The target was a DJ-1 family protein from Bacillota.

Target sequence: MVTIFLAQGFEEMEALAPLDLLRRAGIPVQTAAVTDSRLSADEKAADRLVVTGSHGVRFVCDLAAEQVTEEQMQMLVLPGGMPGTKHLGSSPLVDRWLRYAQQKGVFIGAICAAPSVLGEKGMLQDRSATAFPGFEPKGAICTGQGVVRDGQYITAKGAGVCIEFGLELVSCLAGEATARQIKEEIQCQR

Starting binder sequence: GYNLDGFNAEEALALLAKAFKAYMQTVDEVGERGEEEYDDDTQAYLDELSELMEASWKAYRSRI

Predicted structure:
Amino acid sequence: MVTIFLAQGFEEMEALAPLDLLRRAGIPVQTAAVTDSRLSADEKAADRLVVTGSHGVRFVCDLAAEQVTEEQMQMLVLPGGMPGTKHLGSSPLVDRWLRYAQQKGVFIGAICAAPSVLGEKGMLQDRSATAFPGFEPKGAICTGQGVVRDGQYITAKGAGVCIEFGLELVSCLAGEATARQIKEEIQCQR
Amino acid sequence: GYNLDGFNAEEALALLAKAFKAYMQTVDEVGERGEEEYDDDTQAYLDELSELMEASWKAYRSRI
């Protein structure tokens, strides 16, 4: 099971590319709606599964983030976007899942501004990583590559490499041969 | 609101990234203290940072 965390203002390409590509590989993927951690209970009573992306796509998530469980968890994915990345980075629930994944060796994918979330939490110290310009994760070794994997962490620069990012996530869970087959099937020329 | 008319794209992006990191650090510091609510000064600071992030993002997009 892969969990993609979505908050108000998420980047649509960065969320949907890994969703689509992982599902093409036959990997179970769920989208989890993250609400602003500072909202009151009444404010959280609105439609908790509907999240609007940073470019206006209204997306219906599979479940609320509070309903996510540890069962068969293989990977967490944090898309970028503003204010989406701010909401993910400030969520105590997302923080607990990231710490769980770090401790258990569960893969963590982060793209665009989201690698900075991992950096501020001390997760990328002395690791190779990438991010959107200006969001280089604290303590990481950043060389400006499009997509970087270092152990359990996969980081990517932004929407322009969202296909490469999704294919790298497929490679982590289903192997390089599967990722290459999907790359050909979707007519990717890079 | 913030007036960022004098900022180019690189300056607006740098300001956005700085505001984001300050926001994250403030949230983590409160969480380390075990507090579930922010005091008025902290809430005002986070609101100001959130406004700055929104303005910086808009300025960045308008310059590119």
């Amino acid at each position: 099971m892969v969990t993609i965390f979505l908050a108000q203002g998420f980047e649509e390409m960065e969320a949907l590319a890994p969703l689509d590509l992982l599902r093409r590989a036959g990997i179970p993927v769920q989208t989890a709606a993250v609400t602003d951690s500072r909202l009151s209970a009444d404010e959280k009573a609105a439609d908790r599964l509907v999240v609007t992306g940073s470019h206006g796509v209204r997306f219906v998530c599979d479940l609320a983030a509070e309903q996510v469980t540890e069962e068969q968890m293989q990977m967490l994915v944090l898309p970028g976007g503003m204010p989406g990345t701010k909401h993910l980075g400030s969520s105590p629930l997302v923080d607990r899942w990231l710490r769980y994944a770090q401790q258990k060796g569960v893969f963590i994918g982060a793209i665009c501004a989201a690698p900075s979330v991992l950096g501020e939490k001390g997760m990328l110290q002395d690791r190779s990583a990438t991010a959107f310009p200006g969001f280089e994760p604290k303590g990481a070794i950043c060389t400006g590559q499009g997509v970087v994997r270092d152990g359990q962490y996969i980081t990517a620069k932004g929407a322009g490499v969202c296909i490469e990012f999704g294919l790298e996530l497929v490679s982590c869970l289903a192997g390089e041969a599967t990722a290459r087959q999907i790359k050909e099937e979707i007519q990717c020329q890079r | 609101g913030y007036n960022l008319d004098g900022f180019n794209a690189e300056e607006a992006l740098a300001l956005l990234a700085k505001a984001f990191k300050a926001y994250m650090q403030t949230v983590d510091e409160v969480g380390e203290r075990g507090e579930e609510e922010y005091d008025d000064d902290t809430q005002a600071y986070l609101d100001e940072l959130s406004e700055l992030m929104e303005a910086s993002w808009k300025a960045y997009r308008s310059r590119i």

All structures and outcomes described here were computed predictions, and none was measured in a laboratory.

## Trial 1: L13K

L13, in the binder's first helix, rested against the target's loop residues F132 and P133. With lysine in its place, the design was predicted to bind about as well, and the parent sequence stayed as it was. K13 still touched F132, though not P133. The hydrocarbon stretch of lysine probably stood in for leucine against the ring.

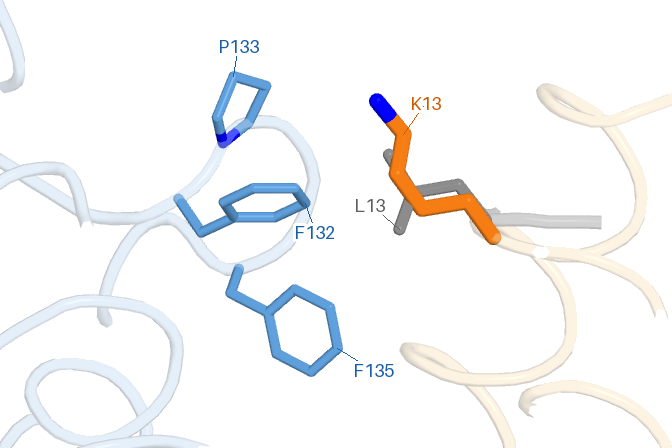
L13K beside target F132, P133 and F135, with the old side chain gray, the new one orange and target residues blue. Each close-up shows one of several predicted models, with close polar atoms joined by dashes; the text goes by what most predictions agree on, which may be fewer bonds.

## Trial 2: L13W and A17Q

Two first-helix residues were enlarged together: L13, which touched target F132 and P133, and A17, which lay against target G134 and F135. The variant was predicted to bind far worse and was dropped. It could not be placed reliably on the target. Added bulk may have crowded this loop, but the effects of the two substitutions could not be separated.

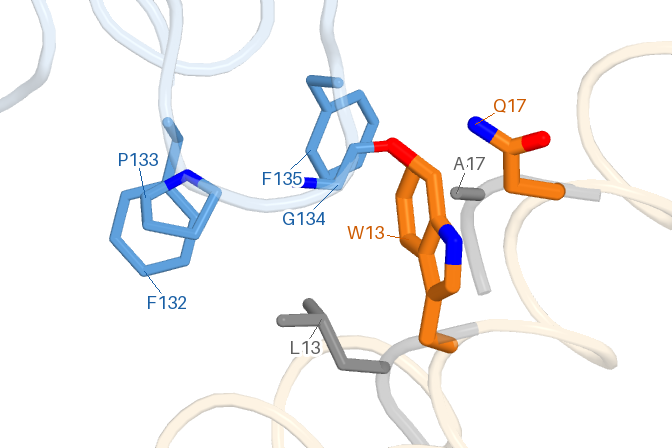
L13W and A17Q with target F132, P133, G134 and F135.

## Trial 3: K21S

Serine replaced the first helix's K21, which only grazed target S116, E120, G134 and E136. Predicted binding was essentially unchanged, and lysine stayed. S21 formed hydrogen bonds to target E120 and K138. Such bonds may add little when the same polar groups could bond to water instead.

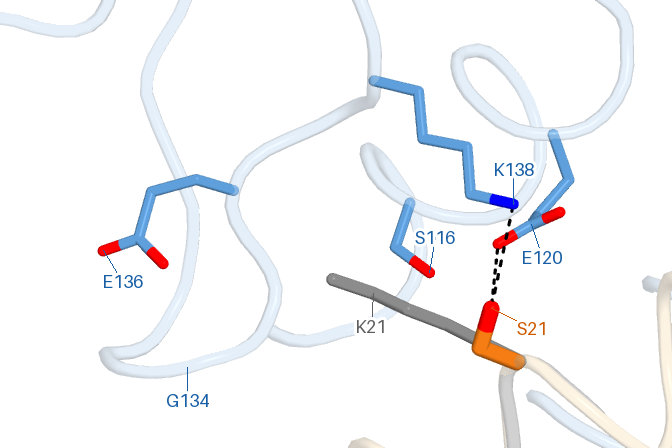
K21S among target S116, E120, G134, E136 and K138.

## Trial 4: L16D

L16 in the first helix, which leaned on the ring of target F135, became aspartate. This design was predicted to bind worse than the parent sequence and was set aside. No dependable bound arrangement emerged. A short, charged side chain was probably a poor replacement for leucine, since it is costly to strip of water beside a nonpolar ring.

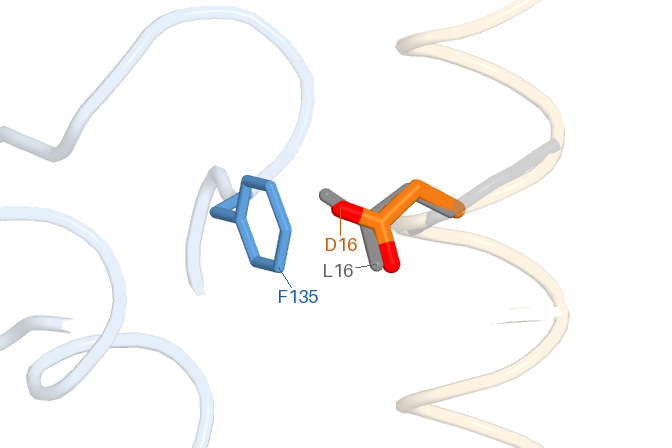
L16D with target F135.

## Trial 5: D28Q

Toward the end of the first helix, D28 made only glancing contact with target E120 and K121. Substituting glutamine gave a design predicted to bind better, which became the parent sequence. Q28 settled against K121, and binder K21 gained a hydrogen bond to the backbone of target G134. Glutamine likely helped by reaching farther and by removing a negative charge near E120.

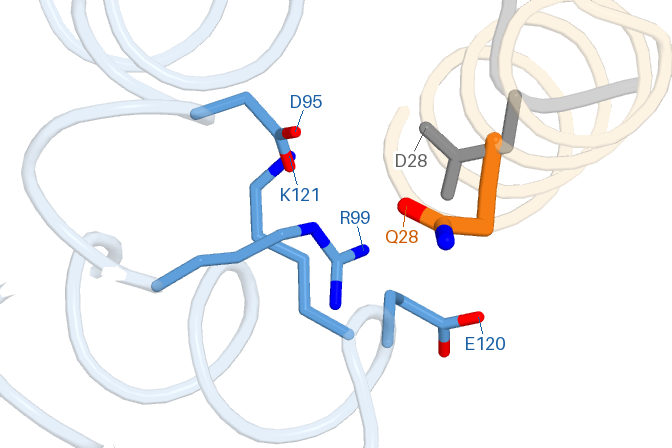
D28Q with target D95, R99, E120 and K121.

## Trial 6: S50D

In the binder's second helix, S50, which hydrogen-bonded to target K86, was changed to aspartate. The variant was predicted to bind neither better nor worse and was not kept. D50 formed salt bridges with target R38 and K86. Their attraction may have been offset by the cost of drawing charged groups out of water.

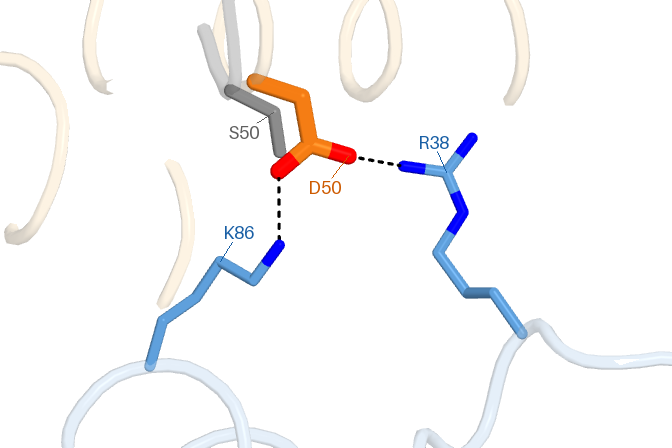
S50D with target R38 and K86.

## Trial 7: F20V and M24R

This trial altered two residues in the first helix. F20, lying against target M82, T85, S116 and F135, became valine, while M24, against target K86, G89 and E120, became arginine. The pair was predicted to bind far worse and was discarded. The binder's position became too uncertain to assign contacts. Valine may have left a cavity, and arginine may have brought charge into a closely packed spot, but neither was tested alone.

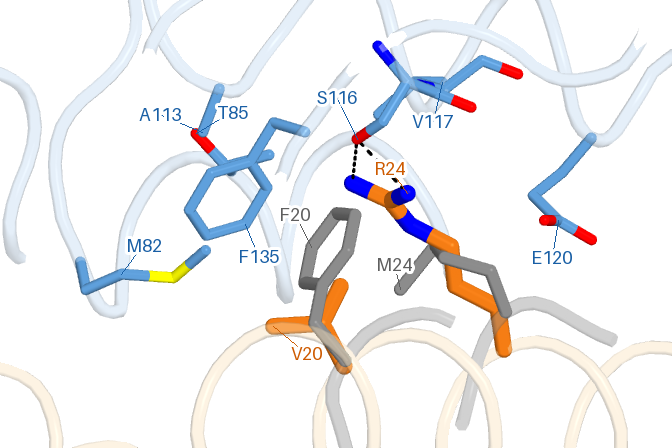
F20V and M24R with target M82, T85, S116, V117, E120 and F135.

## Trial 8: Q28W

Tryptophan was substituted for the first helix's Q28, which rested on target K121. The result was predicted to bind worse, so glutamine remained. W28 also rested on K121, leaving the decline unexplained by the contacts. Taken with the earlier aspartate, this suggested that a neutral, flexible, polar side chain suited these charged surroundings.

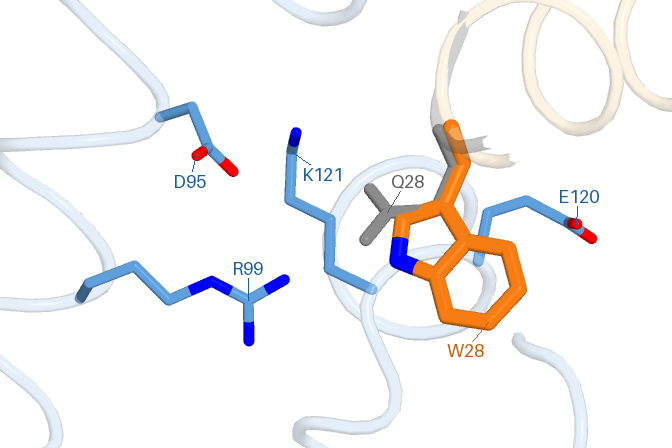
Q28W near target D95, R99, E120 and K121.

## Trial 9: G31F

G31, late in the first helix, had no lasting contact with the target. With phenylalanine there, the design was predicted to bind better, and G31F joined D28Q in the parent sequence. The ring lay across target S90, S91, P92 and D95. Binder Q28 also gained a hydrogen bond to target K121, while E36 in the binder's loop met target P92 and formed a salt bridge with target R96. The ring probably extended the interface over unused surface, and replacing glycine may also have steadied the helix.

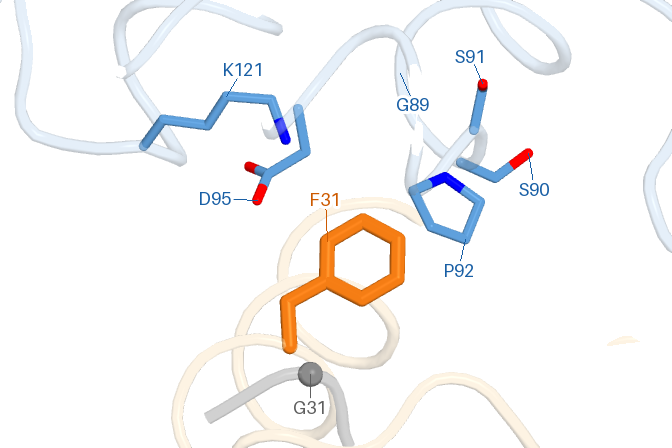
G31F with target G89, S90, S91, P92, D95 and K121.

## Trial 10: A17E

Glutamate replaced A17, the small first-helix residue facing target G134 and F135. The design was predicted to bind worse and was not carried forward. E17 touched the same residues, but binder F20 lost its contacts with target K86, S116 and V117. Alanine likely allowed a close approach to the loop that the larger, charged side chain disturbed.

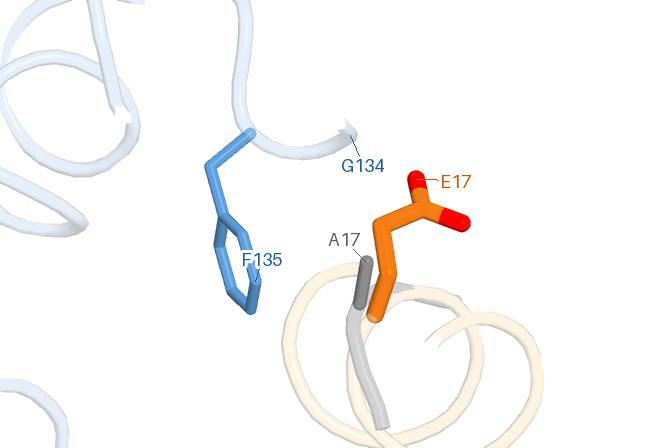
A17E beside target G134 and F135.

## Trial 11: S50D

The second helix's S50, still hydrogen-bonded to target K86, was again changed to aspartate, now in a parent sequence carrying F31. Predicted binding stayed about level, and serine was retained. The salt bridges to target R38 and K86 reappeared, and binder Y23 gained a hydrogen bond to R38. As before, the new polar contacts may only have repaid the loss of surrounding water.

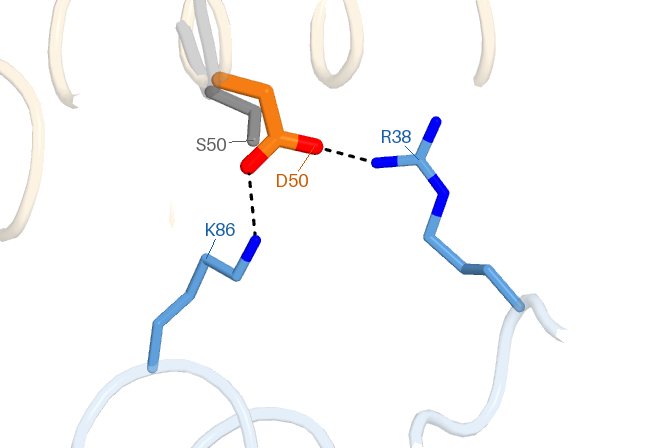
S50D alongside target R38 and K86.

## Trial 12: L13Y

L13 in the first helix, at this point touching target F132, became tyrosine. The variant was predicted to bind worse, and leucine stayed. Y13 contacted target F132, P133 and F135 and hydrogen-bonded to the P133 backbone. Elsewhere, however, binder F20 lost target V117, binder W57 lost target M82, and binder K21 lost its bond to the backbone of target E136. Since flexible lysine had been tolerated here, the rigid ring probably made its contacts by shifting the rest of the binder.

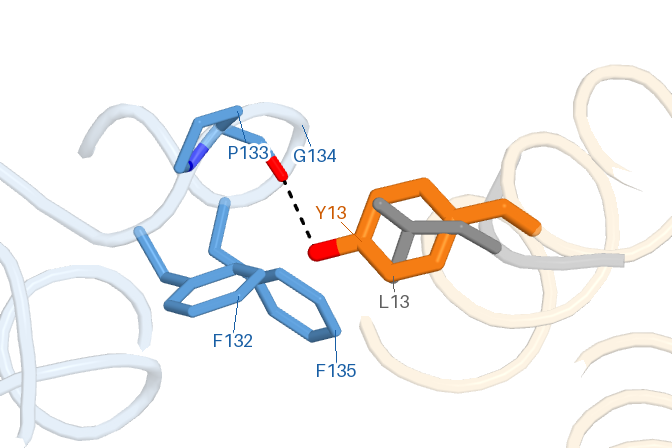
L13Y with target F132, P133, G134 and F135.

## Trial 13: K21Y

By now the first helix's K21 hydrogen-bonded to the backbone of target G134 and E136 and lay against target F135. Exchanged for tyrosine, it gave a design predicted to bind far worse, which was dropped. Y21 found no stable contact, and binder F20 came away from target K86, S116 and V117. Serine had been tolerated in an earlier parent sequence, so the ring's bulk may have mattered as well as the lost bonds.

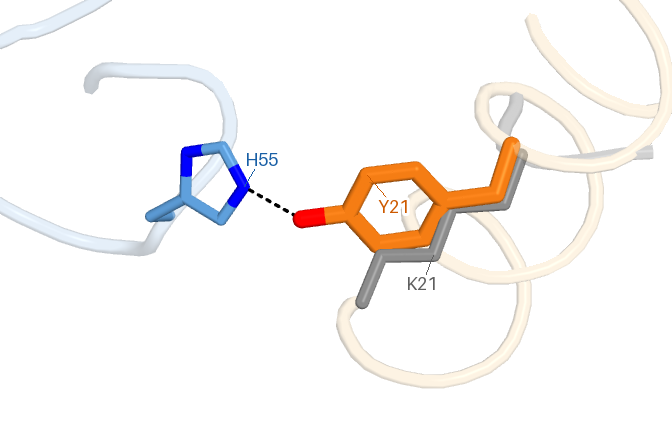
K21Y with target H55, the old binder overlaid on the new pose.

## Trial 14: Y60W

Near the end of the second helix, Y60, which just brushed target F132, became tryptophan. The substitution made no appreciable difference to predicted binding and was not adopted. W60 sat more fully against F132, but extra contact at this likely edge of the interface seemed to count for little.

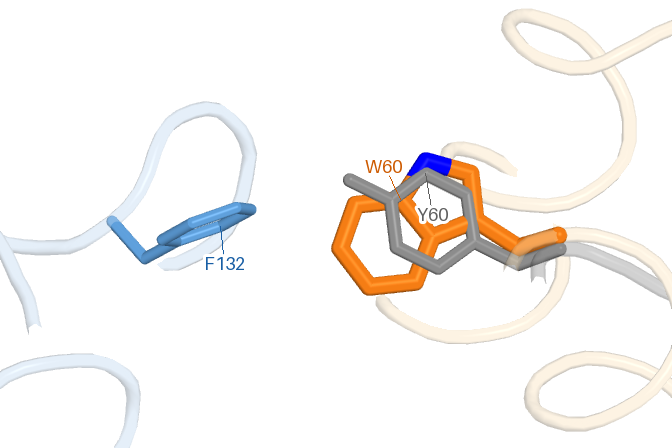
Y60W beside target F132.

## Trial 15: D47P

Proline replaced D47, a second-helix residue that formed a salt bridge with target R38. This variant was predicted to bind worse, leaving the parent sequence unchanged. P47 had no consistent target contact, although binder L13 picked up target P133 and binder Y60 picked up target F132. The lost charge pair could explain the decline, as could strain from proline, which lacks the backbone hydrogen that helps hold a helix together.

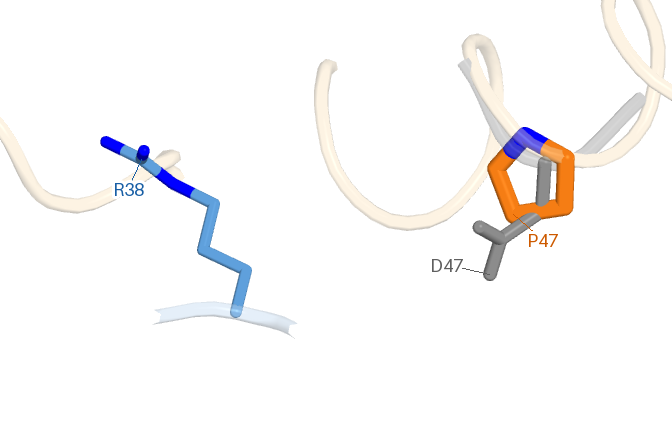
D47P with target R38.

## Trial 16: Q25R and W57Q

Q25 in the first helix, which scarcely reached target E120, became arginine, and W57 in the second, which rested on target M82, became glutamine. The design was predicted to bind better, and both substitutions were kept. R25 formed a salt bridge with E120 and a hydrogen bond to its backbone, despite approaching the like charge of target K138. Q57 stayed against M82 and hydrogen-bonded to its backbone, and binder M53 also gained contact with M82. Either substitution, or both, could have supplied the improvement.

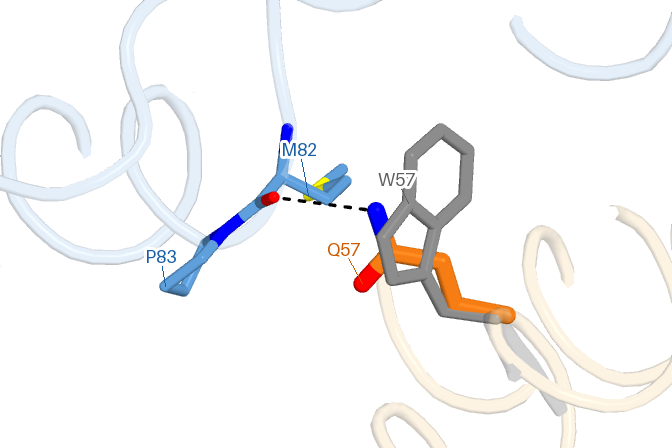
W57Q with target M82 and P83.

## The final design

The best design carried Q25R, D28Q, G31F and W57Q. It was predicted to bind far better than the starting sequence, and its interface was modelled with confidence.

Final binder sequence: GYNLDGFNAEEALALLAKAFKAYMRTVQEVFERGEEEYDDDTQAYLDELSELMEASQKAYRSRI

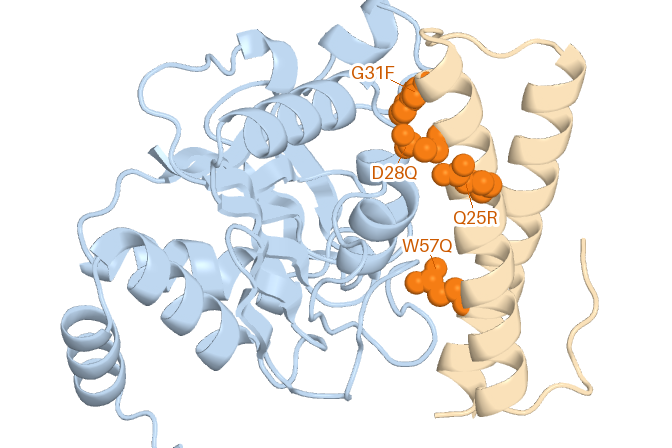
The final complex, with the target pale blue, the binder pale orange and side chains that differ from the start as orange spheres.

## What the predictions favored

The predictions favored a nonpolar face on the binder's first helix: L16 against target F135, a small A17 against target G134 and F135, and F20 and M24 spanning the surface around target M82, K86 and E120, although those two binder residues were only changed together. An aromatic ring at binder position 31 extended this face to the target's S90 to D95 patch.

Around that face, the favored polar residues were a neutral Q28 beside target K121, D47 opposite target R38 and, as a pair, R25 at target E120 with Q57 at target M82. Binder position 13 accepted leucine or lysine, and position 21 lysine or serine. Aspartate at 50 and tryptophan at 60 added contacts without improving predicted binding.

On the binder, the predictions disfavored tyrosine at 13 or 21, acidic residues at 16, 17 or 28, tryptophan at 28, proline at 47, and the pairs L13W with A17Q and F20V with M24R. Bulky additions facing the target's F132 to E136 loop were the recurring hazard, repeatedly coinciding with lost packing at binder F20.